Substitutions in a nanobody against a bacterial four helix bundle protein

The target is a bacterial four helix bundle protein.

Target sequence: MSEIKSYKDLLIWQKGIDIALLSYKLIKDFPKEELYALSSQIKRCSISIASNIAEGYGRHSTQSYIQFIKIARGSLCELETQLLIAQKLGFIKEEEIFFELLNQITEESKMINSFINKLELSKS

Starting nanobody, numbered sequentially along the chain: EVQLVESGGRLVRTGGSLRLSCAASGRTISDSNAGWFRQAPGKEREVVAAILWDGSLSWHADFVKGRFTISRDNAKNTVYLQMNSLKPEDTAVYYCAAPDSSGFRRTVYYWGQGTQVTVSS

Computed backbone of the complex, before any changes:
Amino acid sequence: MSEIKSYKDLLIWQKGIDIALLSYKLIKDFPKEELYALSSQIKRCSISIASNIAEGYGRHSTQSYIQFIKIARGSLCELETQLLIAQKLGFIKEEEIFFELLNQITEESKMINSFINKLELSKS
Amino acid sequence: EVQLVESGGRLVRTGGSLRLSCAASGRTISDSNAGWFRQAPGKEREVVAAILWDGSLSWHADFVKGRFTISRDNAKNTVYLQMNSLKPEDTAVYYCAAPDSSGFRRTVYYWGQGTQVTVSS
């Protein structure tokens, strides 16, 4: 995929979508008491990653683009924290899916950092 | 290019122990999560254990829980699998793996060549 015609062509957006889907799959097994607490927070953060990447793409300045990509990075860190809290509380039943999600989060973080660096260099 | 090289596989008796090592070259894997997989003859490759890049969390498959321990030493750019209480059903080629960022829903891995573990009765 060498040509970007839409935010949907961005690998970081595509991986952000996958992270959201895996997050929703994982939280299905959380206690019902968490529906409006940890489960709700995880859903919001997981959706925010791809949403902010798309929002940044739609901005007409490189500085705004970078700012939204940084917000997405923040949401990714928040999501990881919430997942680790869930693990420590014993909410994780599907450990293979949990580790797959953490793998995706780690790789997305590296891709986002690289993307930001490329945008920073292009501002000259 | 990442190259992963497993070592330590050999023939052992039931109840024995082995330690497998996975060394990375070409670039560091200290910023990557890692895993051990195995493949017995005629079977699909299966996940044995996984560990986060900073070592803060590890996971082990149920069929090895309590017997195998994954660990890492990032200063040495190496991942380990300590295998205790070995059984004949543990006989397989063991592979070290690290994530590749190109995966979408499932992690796509860089793989080593594998190391043979054989457990005799």

All structures and binding effects here are computed predictions, not measurements.

1. The first trial is F104G in the binder's CDR3, where the phenylalanine rests against target L11 and Q14. The variant is predicted to be a much improved binder and is carried forward. G104 only grazes target K15, but binder R105 gains contact with target Q14 and a backbone hydrogen bond to K15. Binder V47 also meets target E95, while T107 loses its hydrogen bonds to target E100. Removing the ring probably lets the loop settle better.

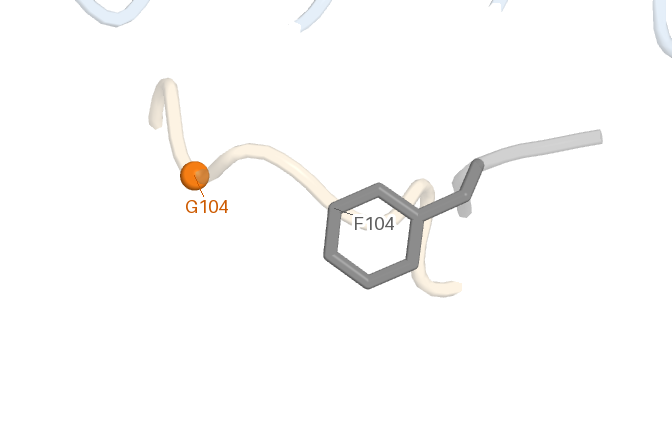
F104G, with the old binder laid onto the new pose, old side chain gray and new residue orange; target residues, blue elsewhere, are too distant to draw. Dashes in these pictures mark polar contacts in a single prediction; the text goes by what most predictions agree on, which may be fewer bonds.

2. This trial combines N33K in CDR1 with G104Y. N33 hydrogen-bonds to target N103, T106 and the L102 backbone, while G104 skims target K15. The variant is expected to bind far less strongly than the best design so far. No reliable pose emerges, so lost hydrogen bonds and renewed bulk at 104 both remain suspects.

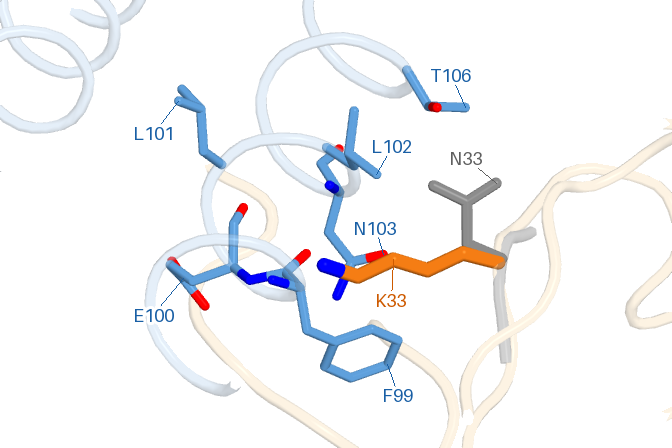
N33K laid onto the earlier design's pose, with target F99, L102, N103 and T106.

3. P99Y replaces a CDR3 proline that lies against target N103. In the prediction, it makes the binder far less potent. The tyrosine still touches that asparagine, and binder T107 gains a hydrogen bond to target Q104, so the contacts do not explain the drop. Proline's restricted backbone may help shape the loop.

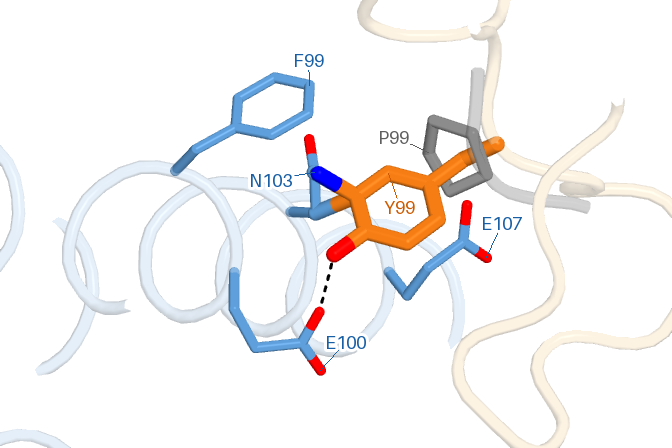
P99Y with target F99, E100, N103 and E107.

4. P99Q puts a flexible amide in place of the same proline beside target N103. It is predicted to underperform the best design so far by a wide margin. Q99 keeps the contact and hydrogen-bonds to that residue's backbone, and the G104 backbone bonds to target K15, but binder N33 loses its bond to target L102. New hydrogen bonds apparently cannot replace proline's shape.

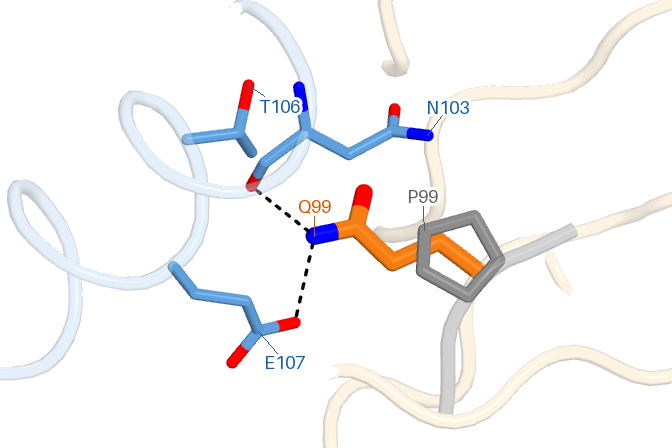
P99Q with target N103, T106 and E107.

5. D100F and Y109K come together in CDR3. D100 brushes target E107, while Y109 leans on target E100 and hydrogen-bonds to it and N103. The modelled variant behaves as a weaker binder. F100 finds no steady partner, K109 touches target F99, and both K109 and binder R45 form salt bridges with target E96. Binder D31 loses its packing and salt bridge with target K110. The new charge pairs seem not to repay the losses, though neither substitution is isolated.

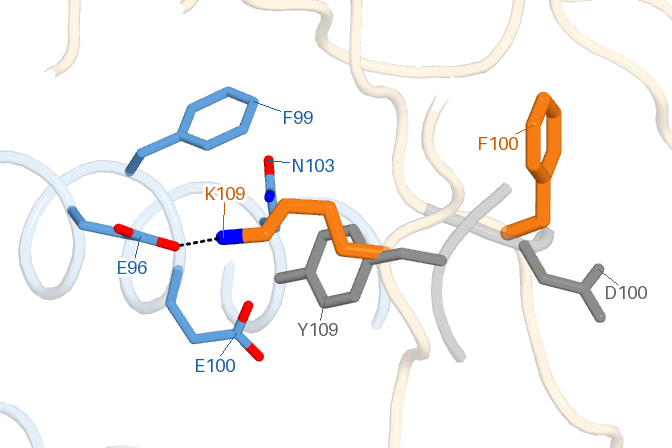
Y109K and D100F with target E96, F99, E100 and N103.

6. P99K places a long, positive side chain where proline meets target N103. The variant is expected to bind much less strongly. There is no dependable pose to inspect, but three chemically different replacements now point to a need for proline's compact, rigid ring.

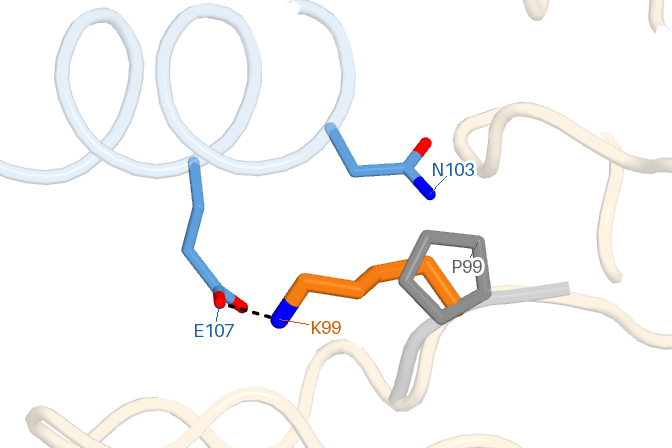
P99K with target N103 and E107.

7. This trial pairs P99Y with R105K in CDR3. P99 touches target N103, while R105 lies along target Q14, bonds through its backbone to K15 and forms a salt bridge with D18. The pair sharply lowers predicted binding. The pose is unresolved, and since P99Y alone already causes a large drop, the lysine cannot be judged.

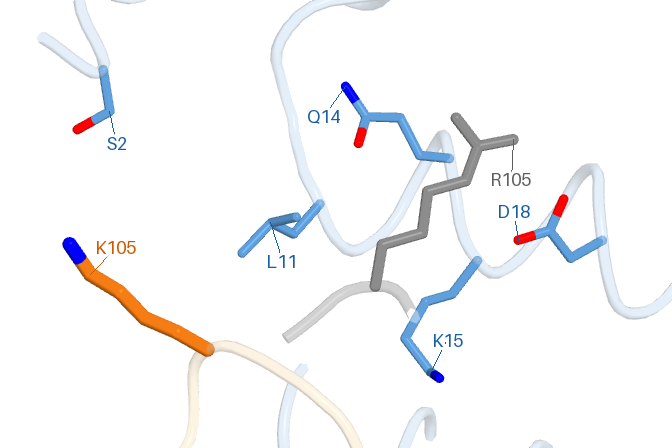
R105K laid onto the earlier design's pose, with target L11, Q14, K15 and D18.

8. S101G removes a CDR3 serine that hydrogen-bonds to target K110. Its computed binding roughly matches the best design so far, and it is not kept. G101 makes no lasting contact, while the G104 backbone gains a bond to target K15. Either the serine's bond is worth little or the new one offsets it.

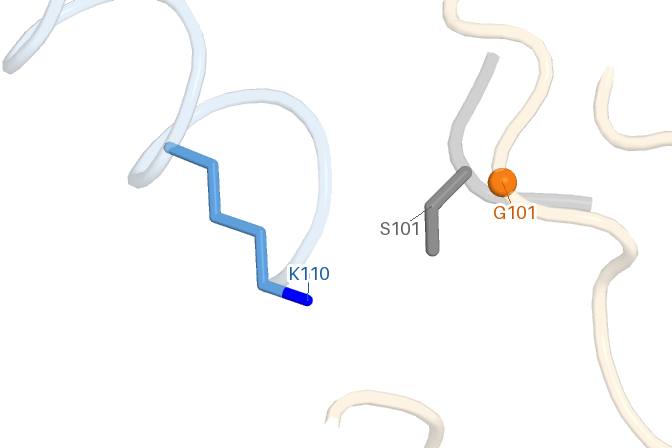
S101G with target K110.

9. D31G in CDR1 comes with G103R in CDR3. D31 holds target K110 through packing, a salt bridge and a backbone hydrogen bond; G103 hardly reaches target L11 and M111. The variant is modelled as an equivalent binder and is not carried forward. G31 keeps the backbone bond, R103 has no steady partner, and binder S101 and T107 gain contacts with target E107 and Q104, respectively. The salt bridge looks dispensable, at least in this combination.

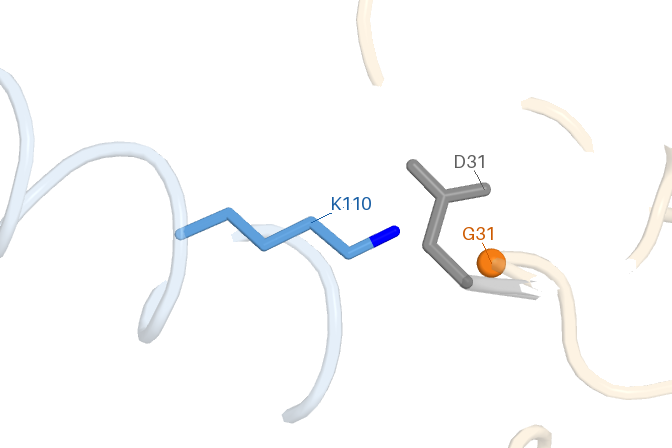
D31G with target K110.

10. G104D and R105Y change the glycine that skims target K15 and the arginine that engages target Q14, K15 and D18. The variant is predicted to bind less strongly. D104 adds no real contact. Y105 rests on target L11 and Q14 and keeps the backbone bond, but the salt bridge is gone, as is binder D31's packing against target K110. The missing charge pair is a plausible cause, though the aspartate could contribute.

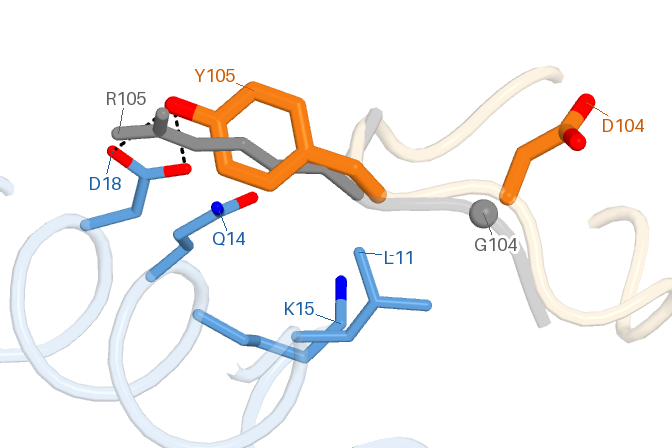
R105Y and G104D with target L11, Q14, K15 and D18.

11. Here R105Y joins G35K in CDR1, replacing the arginine paired with target D18 and a glycine just within reach of target F99. Together they reduce predicted binding. The pose shifts: K35 has no stable contact, and Y105 spreads over target L11, Q14, K15 and D18 without a salt bridge. Binder L52 and L57 gain packing, while F37 and V47 lose theirs and N33 loses a hydrogen bond. Either substitution could be responsible.

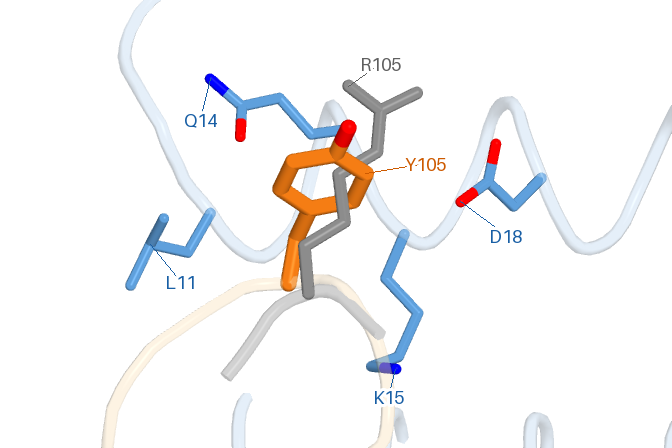
R105Y with target L11, Q14, K15 and D18.

12. S32Y enlarges a CDR1 serine in marginal contact with target K110. It is predicted to underperform the best design so far. The tyrosine finds no steady partner, and neighbouring D31 loses its packing and salt bridge with that lysine. Since trial 9 tolerates those losses, the ring may disturb CDR1 more broadly.

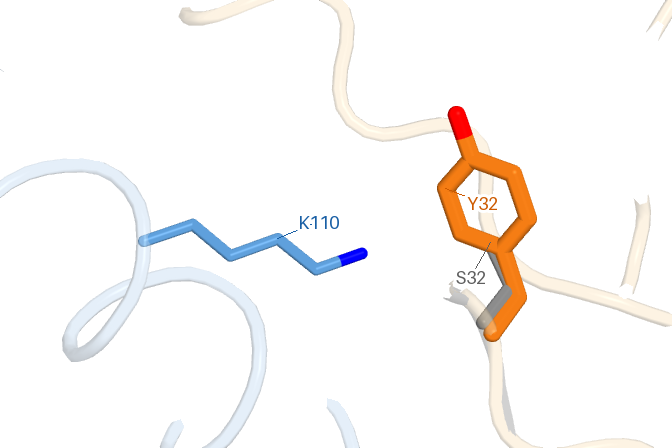
S32Y with target K110.

13. This trial combines A34V in CDR1 with T107V in CDR3. A34 only brushes target F99, and T107 lightly touches target K15, E100 and Q104. The modelled variant behaves as an improved binder, and both substitutions are kept. V34 stays marginal, while V107 sits against target N103 and Q104. Binder N33 loses its bond to target L102, and Y109 lets go of target E100. Swapping threonine's hydroxyl for a methyl may improve the fit, but the credit belongs to the pair.

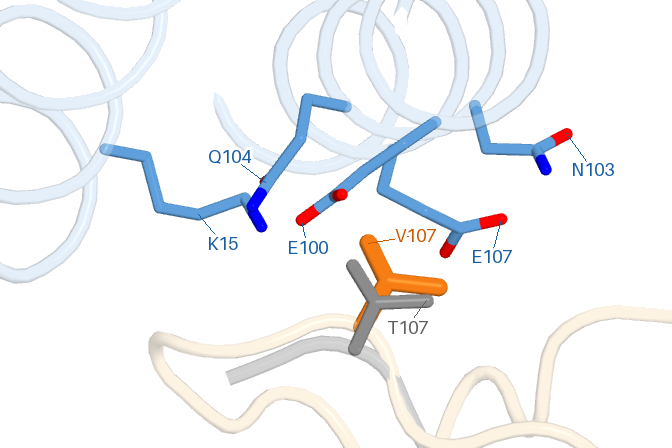
T107V with target K15, E100, N103, Q104 and E107.

14. Y109F removes the hydroxyl from a tyrosine that contacts target F99 and N103 and hydrogen-bonds to the latter. The variant is expected to bind less strongly. The ring keeps both contacts but the hydrogen bond disappears, as does binder S101's bond to target K110. Extra packing by binder N33 and V107 does not compensate, suggesting that the hydroxyl matters.

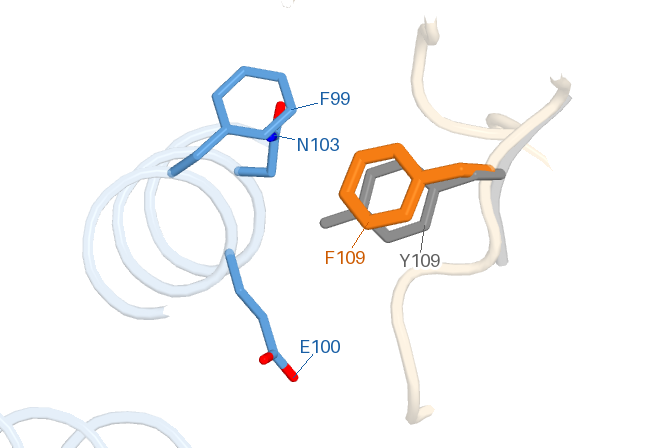
Y109F with target F99, E100 and N103.

15. R105Y now comes alone, replacing the arginine against target Q14, K15 and D18. It leaves the binder less potent in the prediction. Y105 touches target Q14 and D18 and retains the backbone bond to K15, and binder N33 regains its bond to target L102. A neutral ring cannot form the salt bridge, which probably explains the drop and fits trials 10 and 11.

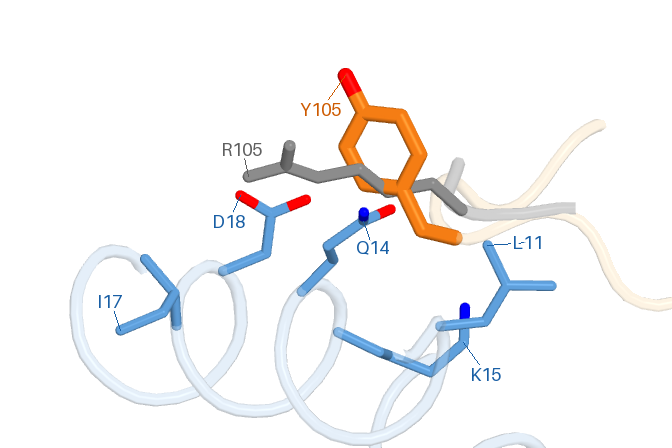
R105Y with target L11, Q14, K15, I17 and D18.

16. N33G removes the amide that hydrogen-bonds to target N103 and T106. Its computed binding falls far below the best design so far. G33 manages only a backbone bond to target N103. Asparagine can both donate and accept hydrogen bonds, which likely suits this polar pair, and glycine may also loosen the loop.

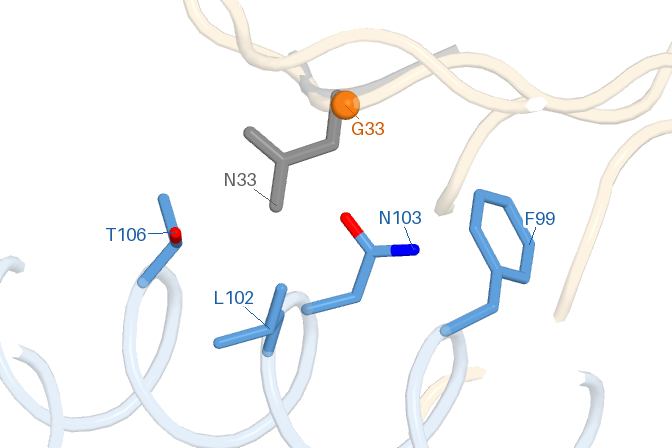
N33G with target F99, L102, N103 and T106.

17. N33L and G35I put hydrophobic side chains where N33 bonds to target N103 and T106 and G35 grazes target F99. The variant is predicted to be a severely compromised binder. No trustworthy pose is available. Leucine is near asparagine's size but lacks its polar groups, and isoleucine may crowd position 35; the effects cannot be separated.

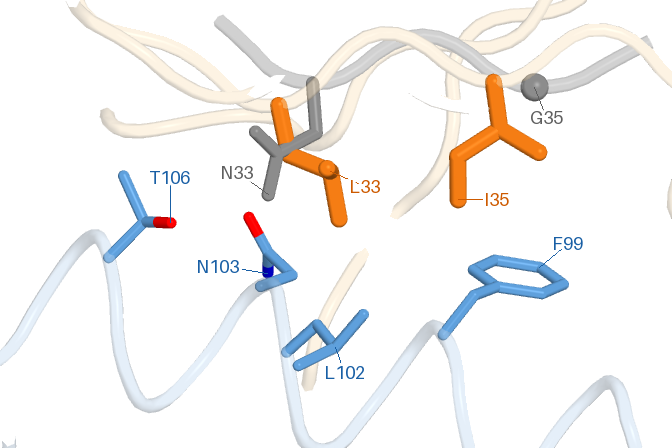
N33L and G35I with target F99, L102, N103 and T106.

18. L57F changes a CDR2 leucine that rests on target L84. The variant is expected to bind more strongly and is kept. F57 covers target L84, Q87 and K88. Binder Y109 regains its packing and hydrogen bond with target E100, while F37 loses contact with target E96. The broader ring probably suits a patch formed by a leucine and the nonpolar stems of glutamine and lysine.

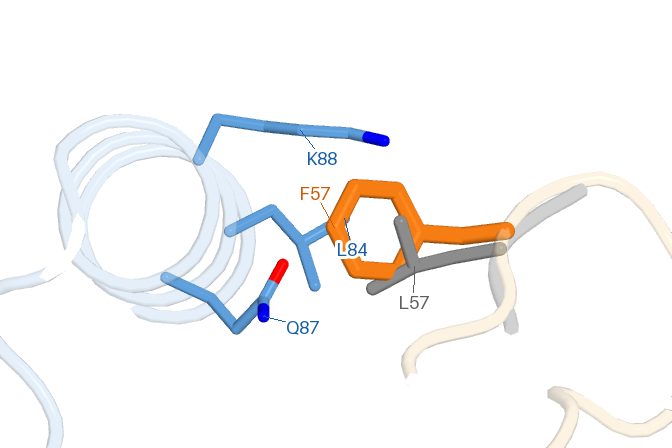
L57F with target L84, Q87 and K88.

The best design overall carries A34V, L57F, F104G and T107V. It is predicted to bind far better than the start, with a confidently modelled interface.

Final sequence: EVQLVESGGRLVRTGGSLRLSCAASGRTISDSNVGWFRQAPGKEREVVAAILWDGSFSWHADFVKGRFTISRDNAKNTVYLQMNSLKPEDTAVYYCAAPDSSGGRRVVYYWGQGTQVTVSS

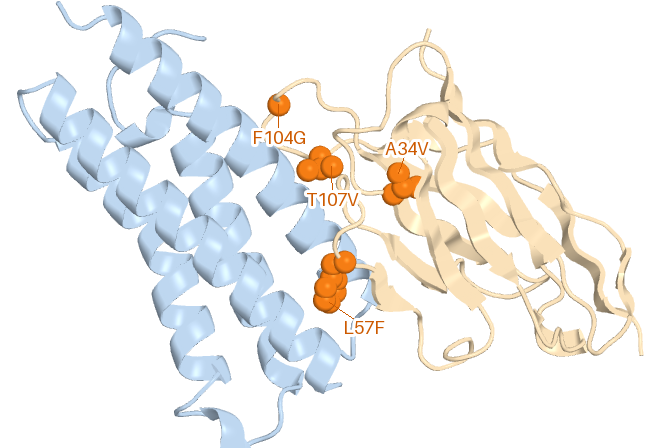
The whole final complex, with the target pale blue, the binder pale orange and side chains that differ from the start as orange spheres.

Against this target, the predictions favor a binder that surrounds target N103 with an asparagine at 33, a proline at 99 and a tyrosine at 109, hydroxyl included. Valine at 107, tested only alongside valine at 34, adds packing there. They also favor arginine at binder 105 to pair with target D18, glycine beside it at 104, and phenylalanine at 57 over target L84, Q87 and K88. Binder F37, A50 and W59 cover target F99 in the model, though no trial varies them.

The side chains at binder 31, 101 and 103 look more forgiving. The predictions argue against replacing binder P99 or N33, giving up the charge at 105, or putting aromatic bulk at 32 or 104. Large residues at 35 also deserve caution, although they appear only in combinations.